# Side-chain replacements in a minibinder against a STAS/SEC14 domain

The target was a STAS/SEC14 domain-containing protein from Hyphomicrobiales.

Target sequence: MTLVYVTRDENGVIKGVFAGRQEIAQEAIDDLAEEVQAFLHPQASVSFVSARQFKLHLLASGLIDAVDVWVAQKPREVQIAYEYSGIFVKDSPMILAGFAAMGFSGSQIDAFFEAASKI

Starting binder sequence: SPKRYLLITRDKETGEWYANVSDEPLYDMPNLVEIFEIKDGKLVPVAKPEDIEKLLKKAREVAEEFLKQ

Predicted structure:
């Protein structure tokens, strides 16, 4: 067992991993702990999916009708992008705005794209 | 995702080298030798505040020479 020392944010999420004890990092934890390994080696998040994947996941999640209503209230450029785009990019302004209107956090958006990518 | 920095330290007493990772660059960390930003799986060297102060000092010198003309 190898110990490392960690700092955490106000939500208890690791924000630093140190080989030795630091004034700011007094909590010792196994370096093989899942949360330590996730911080040291974050997996690349899915950055885009096909329109088919996106809309099928909206349907499976029970969100497709709410999203259709939201899009219908937007400028025509947004409606065209939603209707005719072949891929949907997670970090695009339209996607960020749409998920924010639904009350999703960044981590929830990441999870949505990860799940959709598997369809 | 938040930025991640690799902070290389060397213990002054043992001479051992360590790799530490933080979401902040921690310029004042004890025994710090070098800081990298971990970006797209690559290491990008980060300028320290002391290096920035030297650049600002030099810029002032150049500006004052200009004003003498």
């Amino acid at each position: 067992m190898t110990l490392v020392y960690v700092t955490r944010d106000e939500n208890g999420v690791i924000k630093g991993v140190f080989a030795g004890r630091q004034e700011i990092a007094q909590e010792a934890i196994d370096d093989l702990a899942e949360e330590v390994q996730a911080f040291l080696h974050p997996q690349a998040s899915v950055s885009f999916v096909s329109a088919r994947q996106f809309k099928l996941h909206l349907l499976a999640s029970g969100l497709i009708d709410a999203v259709d209503v939201w899009v219908a209230q937007k400028p025509r450029e947004v409606q065209i992008a939603y209707e005719y785009s072949g891929i949907f990019v997670k970090d695009s302004p339209m996607i960020l705005a749409g998920f924010a209107a639904m009350g999703f956090s960044g981590s929830q958006i990441d999870a949505f794209f990860e799940a959709a990518s598997k369809i | 995702s938040p930025k991640r920095y690799l902070l290389i330290t060397r213990d002054k007493e043992t001479g051992e080298w360590y790799a530490n990772v933080s979401d902040e660059p921690l310029y004042d960390m004890p025994n710090l030798v070098e800081i990298f930003e971990i970006k797209d799986g690559k290491l990008v060297p980060v300028a320290k505040p002391e290096d920035i102060e030297k650049l600002l000092k030099k810029a002032r010198e150049v500006a004052e020479e200009f004003l003498k003309q």

All structures and binding outcomes here were computed, and no affinity measurement backs them.

## Trial 1: Y18F and N20F

Both replacements fell in the binder's second strand, where Y18 rested against target A19, and N20 packed on target F18 while hydrogen-bonding to the backbone of target A19. The variant ranked lower than the starting design.

No reliable binding pose emerged. Phenylalanine cannot supply asparagine's side-chain hydrogen bond, a plausible cost, though the two changes were not separated.

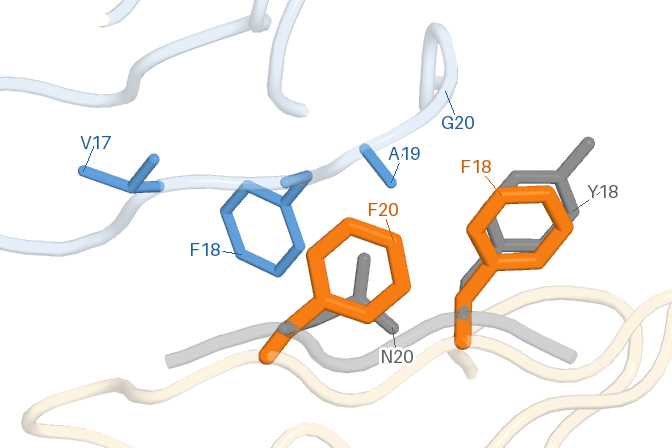
Y18F and N20F overlaid on the earlier design's pose near target V17 to G20, with old side chains gray, new ones orange and target residues blue. Each close-up shows one of several predicted models, with close polar atoms joined by dashes; the text counts only contacts that most of the models share.

## Trial 2: N20T

Threonine alone replaced binder N20, the neighbor of target F18 and A19. This was predicted to impair binding.

The complex could not be modelled with confidence. Threonine is polar but shorter and branched, and may not have reached the backbone as the amide did.

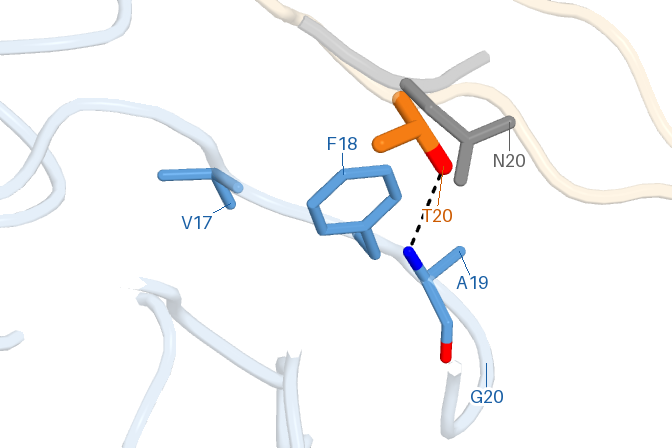
N20T beside target V17, F18, A19 and G20.

## Trial 3: A19V and M29K

Binder A19, in the second strand, only grazed target A19, while binder M29 reached from a loop to target F18 and Q22. Replacing both was inferior by the score, and the starting sequence remained the working design.

The pose was again uncertain. A charge beside the target's aromatic ring may have been unfavorable, but the bulkier valine could also have contributed.

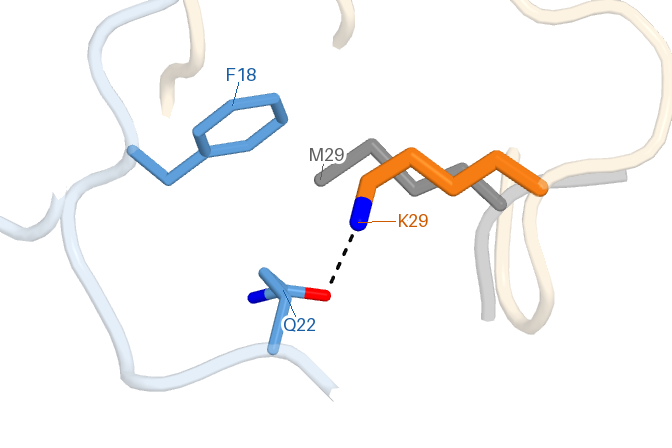
M29K with target F18 and Q22.

## Trial 4: S22M

Binder S22, also in the second strand, made only glancing contact with target K15, G16, F18 and F39. With methionine there, the variant ranked higher and became the working design.

M22 packed against target G16, F18 and I24, probably filling space that serine had left open over the glycine. Binder P2 also gained contact with target P42, and binder D23 with target F39, while binder L26 left target F18 and binder M29 left target Q22.

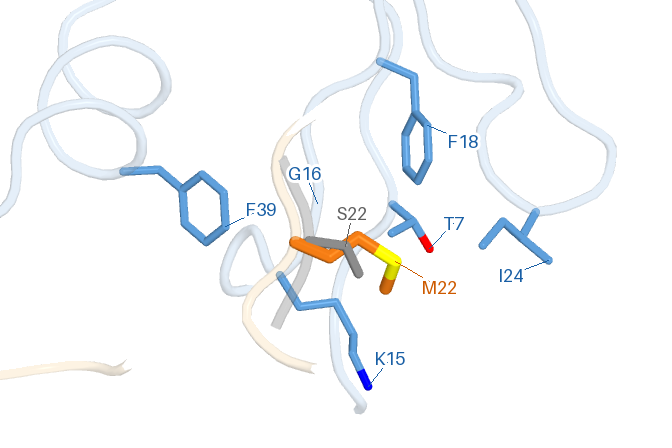
S22M among target T7, K15, G16, F18, I24 and F39.

## Trial 5: R4Q

In the working design, R4 of the binder's first strand hydrogen-bonded to the backbone of target F39 and lay against F39 and P42. Glutamine in its place proved inferior by the score.

Q4 kept the hydrogen bond and the P42 contact but no longer packed on F39. The contacts recently gained by binder P2 and D23 vanished, although binder M22 and L26 found others. Arginine's length seemed to matter beyond the hydrogen bond.

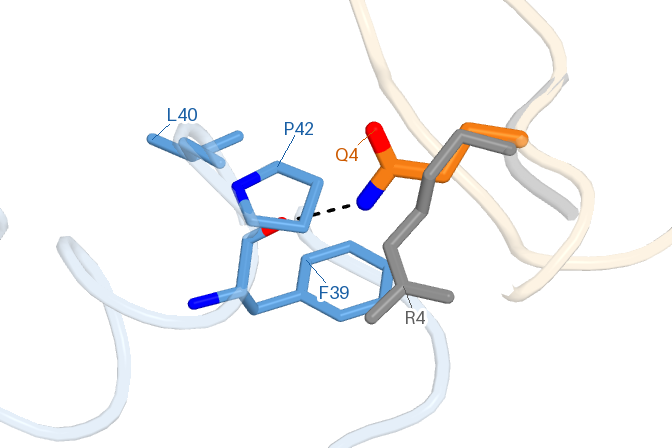
R4Q near target F39, L40 and P42.

## Trial 6: M29L

Binder M29, by now touching only target F18, was exchanged for leucine. The replacement was predicted to improve binding and was carried forward.

L29 packed on both target F18 and Q22, though binder M22 lost touch with target I24. Leucine is hydrophobic like methionine but less flexible, which may have seated it more firmly against the ring.

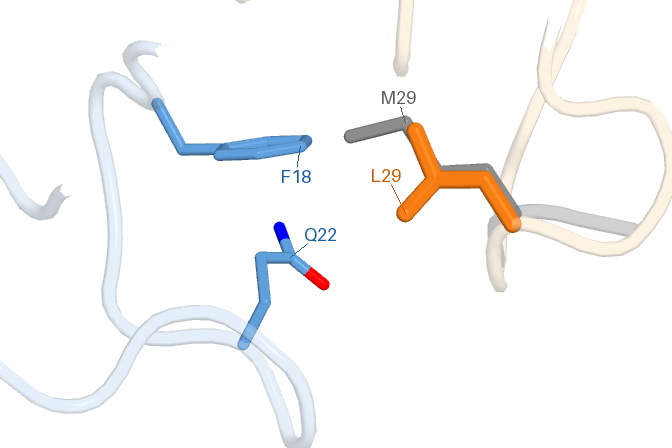
M29L next to target F18 and Q22.

## Trial 7: R4Q and E24M

This trial changed binder R4, which met target F39 and P42, together with the binder's loop residue E24, which formed a salt bridge with target K15. The pair ranked far lower than the working design.

No dependable pose was found. R4Q had already been unfavorable in an earlier background, and removing the charge pair probably compounded the loss.

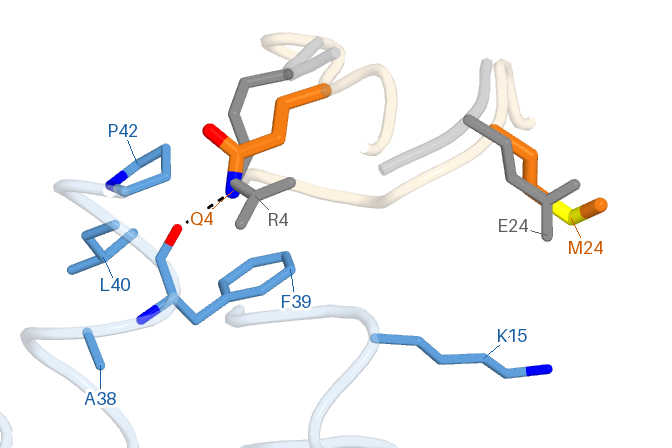
R4Q and E24M with target K15, A38, F39, L40 and P42.

## Trial 8: R4A

Binder R4, with its hydrogen bond to target F39 and its packing on F39 and P42, was trimmed to alanine. By the score, the result was far inferior.

The binder had no convincing placement. A methyl group offers neither a hydrogen-bond donor nor much reach, so it presumably gave up even what glutamine had preserved.

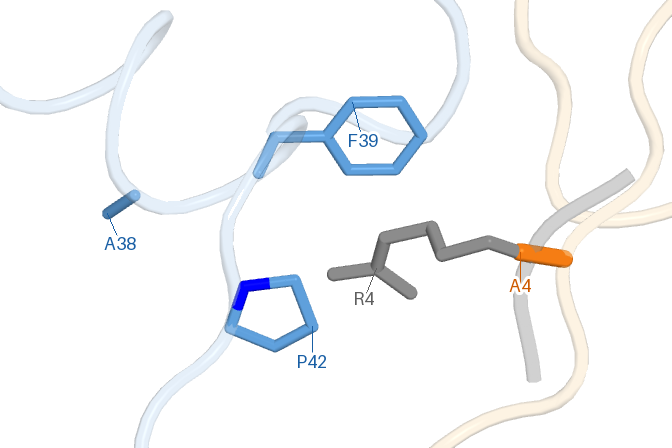
R4A near target A38, F39 and P42.

## Trial 9: E24D

Aspartate replaced binder E24, the salt-bridge partner of target K15, keeping the charge on a shorter side chain. The variant ranked lower.

D24 made no lasting contact with the target. The negative charge apparently needed glutamate's extra carbon to reach the lysine.

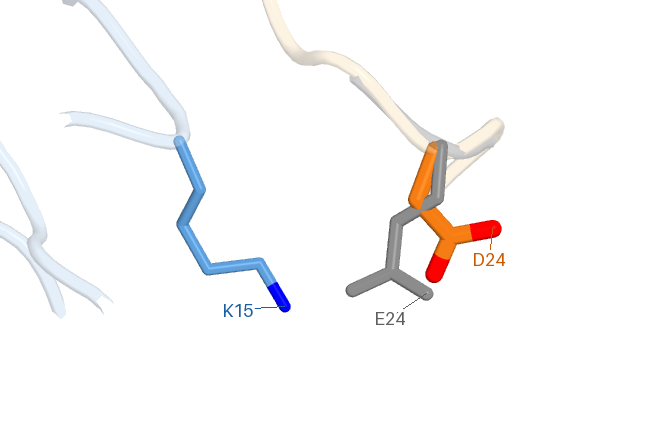
E24D and target K15.

## Trial 10: N20I

Isoleucine took the place of binder N20, which packed on target F18 and bonded to the backbone of target A19. Binding was predicted to be greatly impaired.

As in the other trials that changed this position, the pose was unreliable. Each had removed the amide, suggesting that its precise hydrogen bond counted for more than added hydrophobic surface.

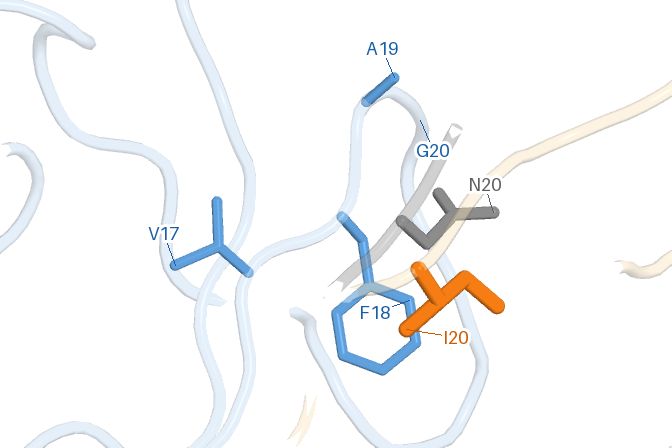
N20I alongside target V17, F18, A19 and G20.

## Trial 11: R4Y and D23Q

Binder R4 contacted target F39 and P42, while the binder's loop residue D23 shared a backbone hydrogen bond with target K15 and packed on K15 and F39. The double replacement ranked far lower.

Modelling gave no trustworthy complex. A rigid tyrosine may have been a poor stand-in for flexible arginine, but the contribution of D23Q remained unknown.

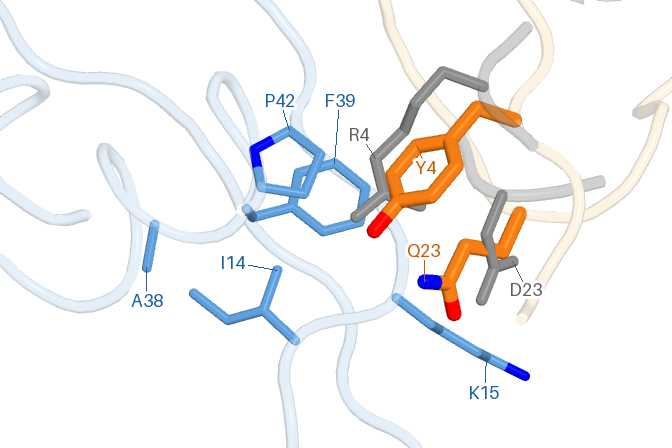
R4Y and D23Q amid target I14, K15, A38, F39 and P42.

## Trial 12: E24P

Binder E24, paired by charge with target K15, became proline. This variant was far inferior by the score.

Its pose was left unresolved. Proline removed the charge and may also have distorted the loop right beside the backbone hydrogen bond of binder D23.

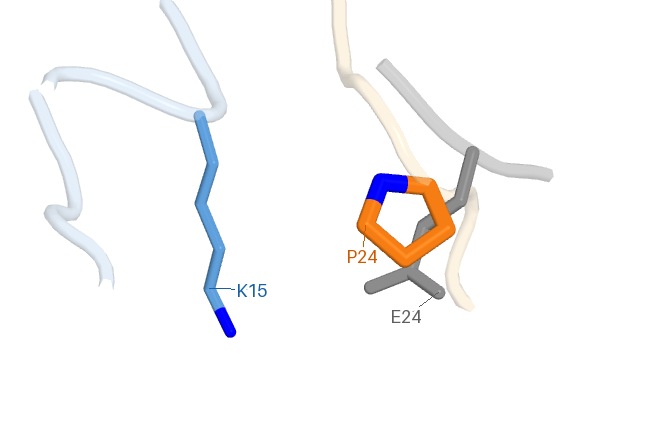
E24P beside target K15.

## Trial 13: V21M and I52D

Binder V21, in the second strand, paired its backbone with target V17 and packed on target F39 and L40. Binder I52 sat in a loop without persistent target contact. Together, the replacements were predicted to improve binding greatly, and both entered the working design.

M21 kept valine's partners, D52 stayed off the target, and binder M22 regained target I24. Methionine may have filled the hydrophobic patch more fully, but the contacts changed too little to explain the gain, and neither replacement was tested alone.

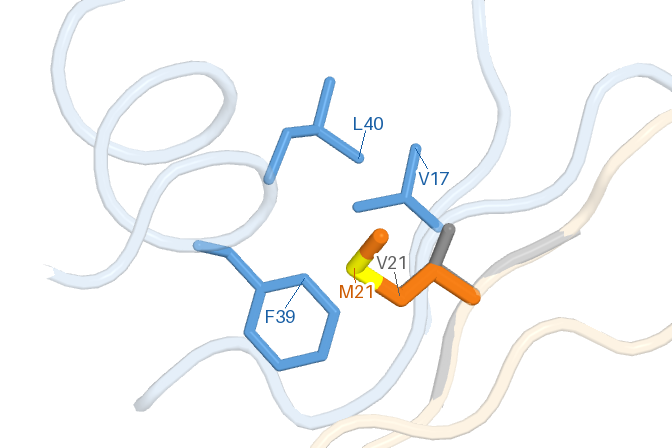
V21M with target V17, F39 and L40.

## Trial 14: L29Y and Q69M

Binder L29 lay against target F18 and Q22, and the binder's terminal Q69 just brushed target H41. The variant carrying both replacements ranked far lower.

Y29 retained both contacts and added a hydrogen bond to target Q22, M69 remained marginal, and binder M22 lost target I24. The larger ring may have disturbed nearby packing, although the contacts did not clearly account for so large a drop.

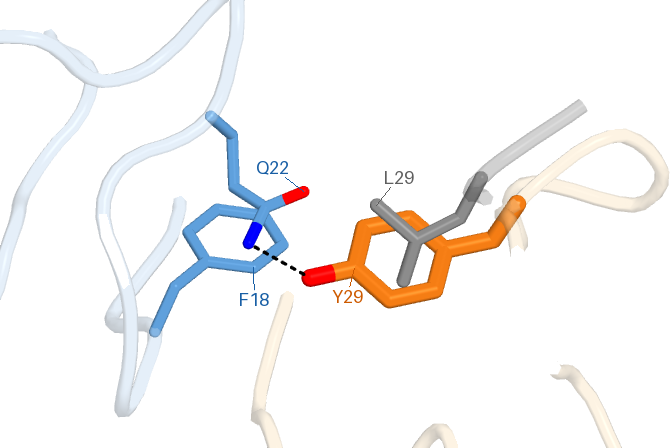
L29Y near target F18 and Q22.

## Trial 15: M22S and D23R

Binder M22, covering target G16, F18 and I24, reverted to serine, while binder D23, against target K15 and F39, became arginine. The score marked this combination as far inferior.

S22 scarcely reached the target, whereas R23 kept the aspartate's contacts. Binder R4 left target F39 to bond with the backbone of target L40, and binder P2 lost target P42. Giving up methionine's packing probably hurt, consistent with trial 4, and a positive charge near target K15 may have added to it.

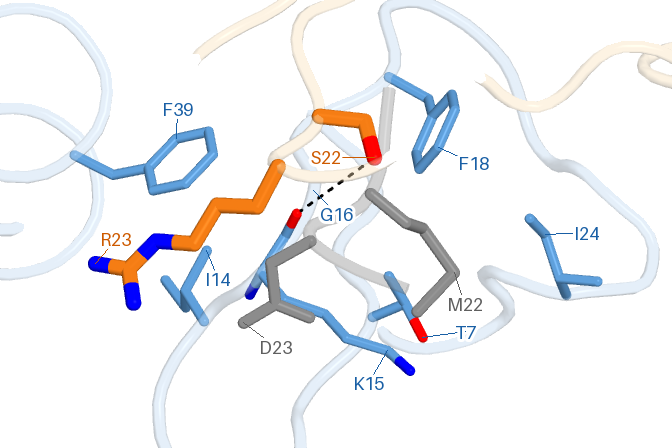
M22S and D23R among target T7, I14, K15, G16, F18, I24 and F39.

## Trial 16: E24Q and L29K

These replacements altered binder E24, salt-bridged to target K15, and binder L29, packed on target F18 and Q22. They were predicted to impair binding severely.

Neutral Q24 only skimmed target K15. K29 still lay on target F18 but traded packing on Q22 for a hydrogen bond to it. The broken salt bridge and the charge beside the ring were both plausible causes.

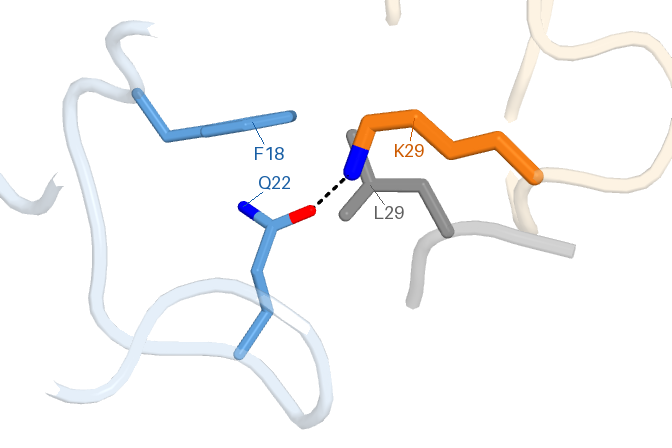
L29K with target F18 and Q22.

## Trial 17: M21R

Arginine replaced binder M21, which paired with the backbone of target V17 and rested on target F39 and L40. It ranked far below the working design.

R21 held the backbone bond and the L40 contact but lost F39. Binder R4, M22 and D23 each lost a contact too, despite new ones around target K15 and I24. The hydrophobic patch probably accommodated a charge poorly.

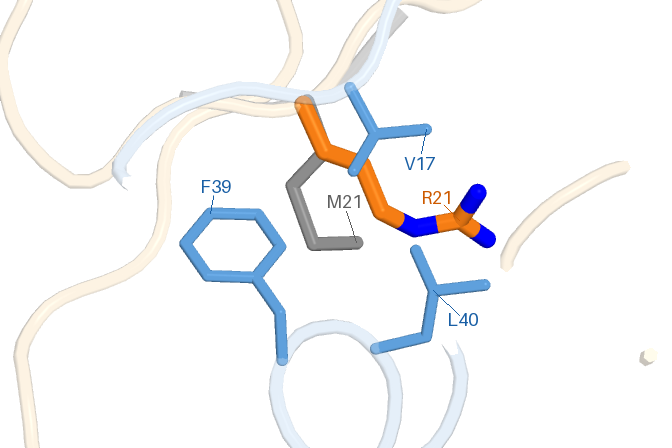
M21R near target V17, F39 and L40.

## Trial 18: M21E

Binder M21, with the same contacts to target V17, F39 and L40, was changed to glutamate. The outcome was far inferior by the score.

E21 kept all those partners, yet binder R4 again lost target P42 and binder D23 lost target F39. Since both charges fared badly, the likely cost was stripping water from a charged group against nonpolar side chains.

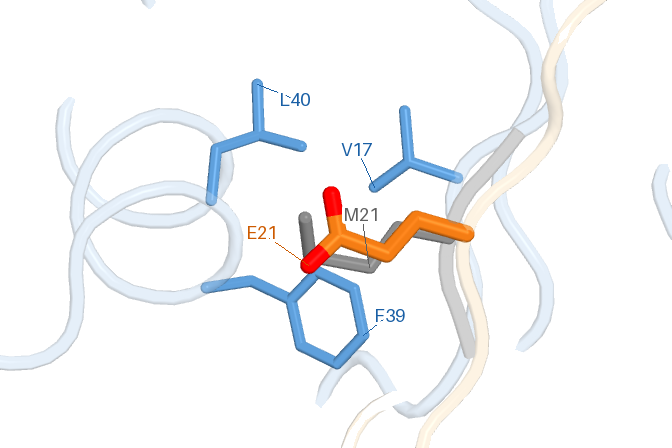
M21E beside target V17, F39 and L40.

## The final design and the target's preferences

The best design came from trial 13 and carried V21M, S22M, M29L and I52D. It ranked far higher than the start, with a confidently predicted interface.

Final binder sequence: SPKRYLLITRDKETGEWYANMMDEPLYDLPNLVEIFEIKDGKLVPVAKPEDDEKLLKKAREVAEEFLKQ

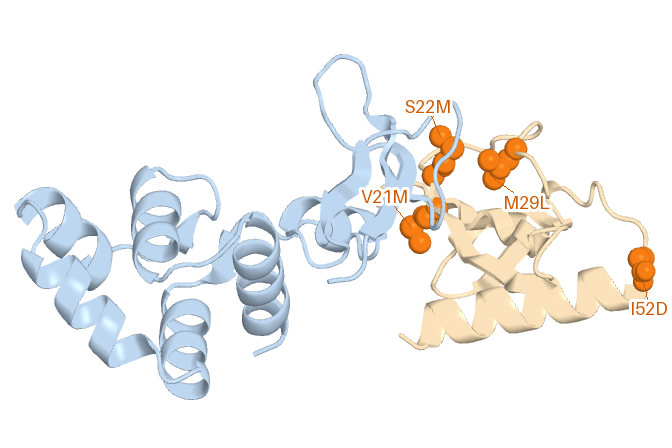
The final complex, with the target pale blue, the binder pale orange and side chains that differ from the start as orange spheres.

The predictions favored a binder strand paired with the target's strand, through backbone hydrogen bonds from binder 21 to target V17 and binder 23 to target K15. Around it, they favored flexible or compact hydrophobic side chains: methionine at binder 21 against target F39 and L40, methionine at 22 over target G16, F18 and I24, and leucine at 29 against target F18 and Q22. Binder P2 and Y18 added packing on target P42 and A19, respectively, but were never varied alone.

The preferred polar residues had specific reach: binder R4 for the backbone and side chain of target F39, binder N20 for the backbone of target A19, and binder E24 for target K15. The predictions argued against replacing these, even conservatively, and against a charge at binder 21 or serine at 22. Lysine or tyrosine at binder 29 also looked best avoided, though that evidence came only from paired replacements.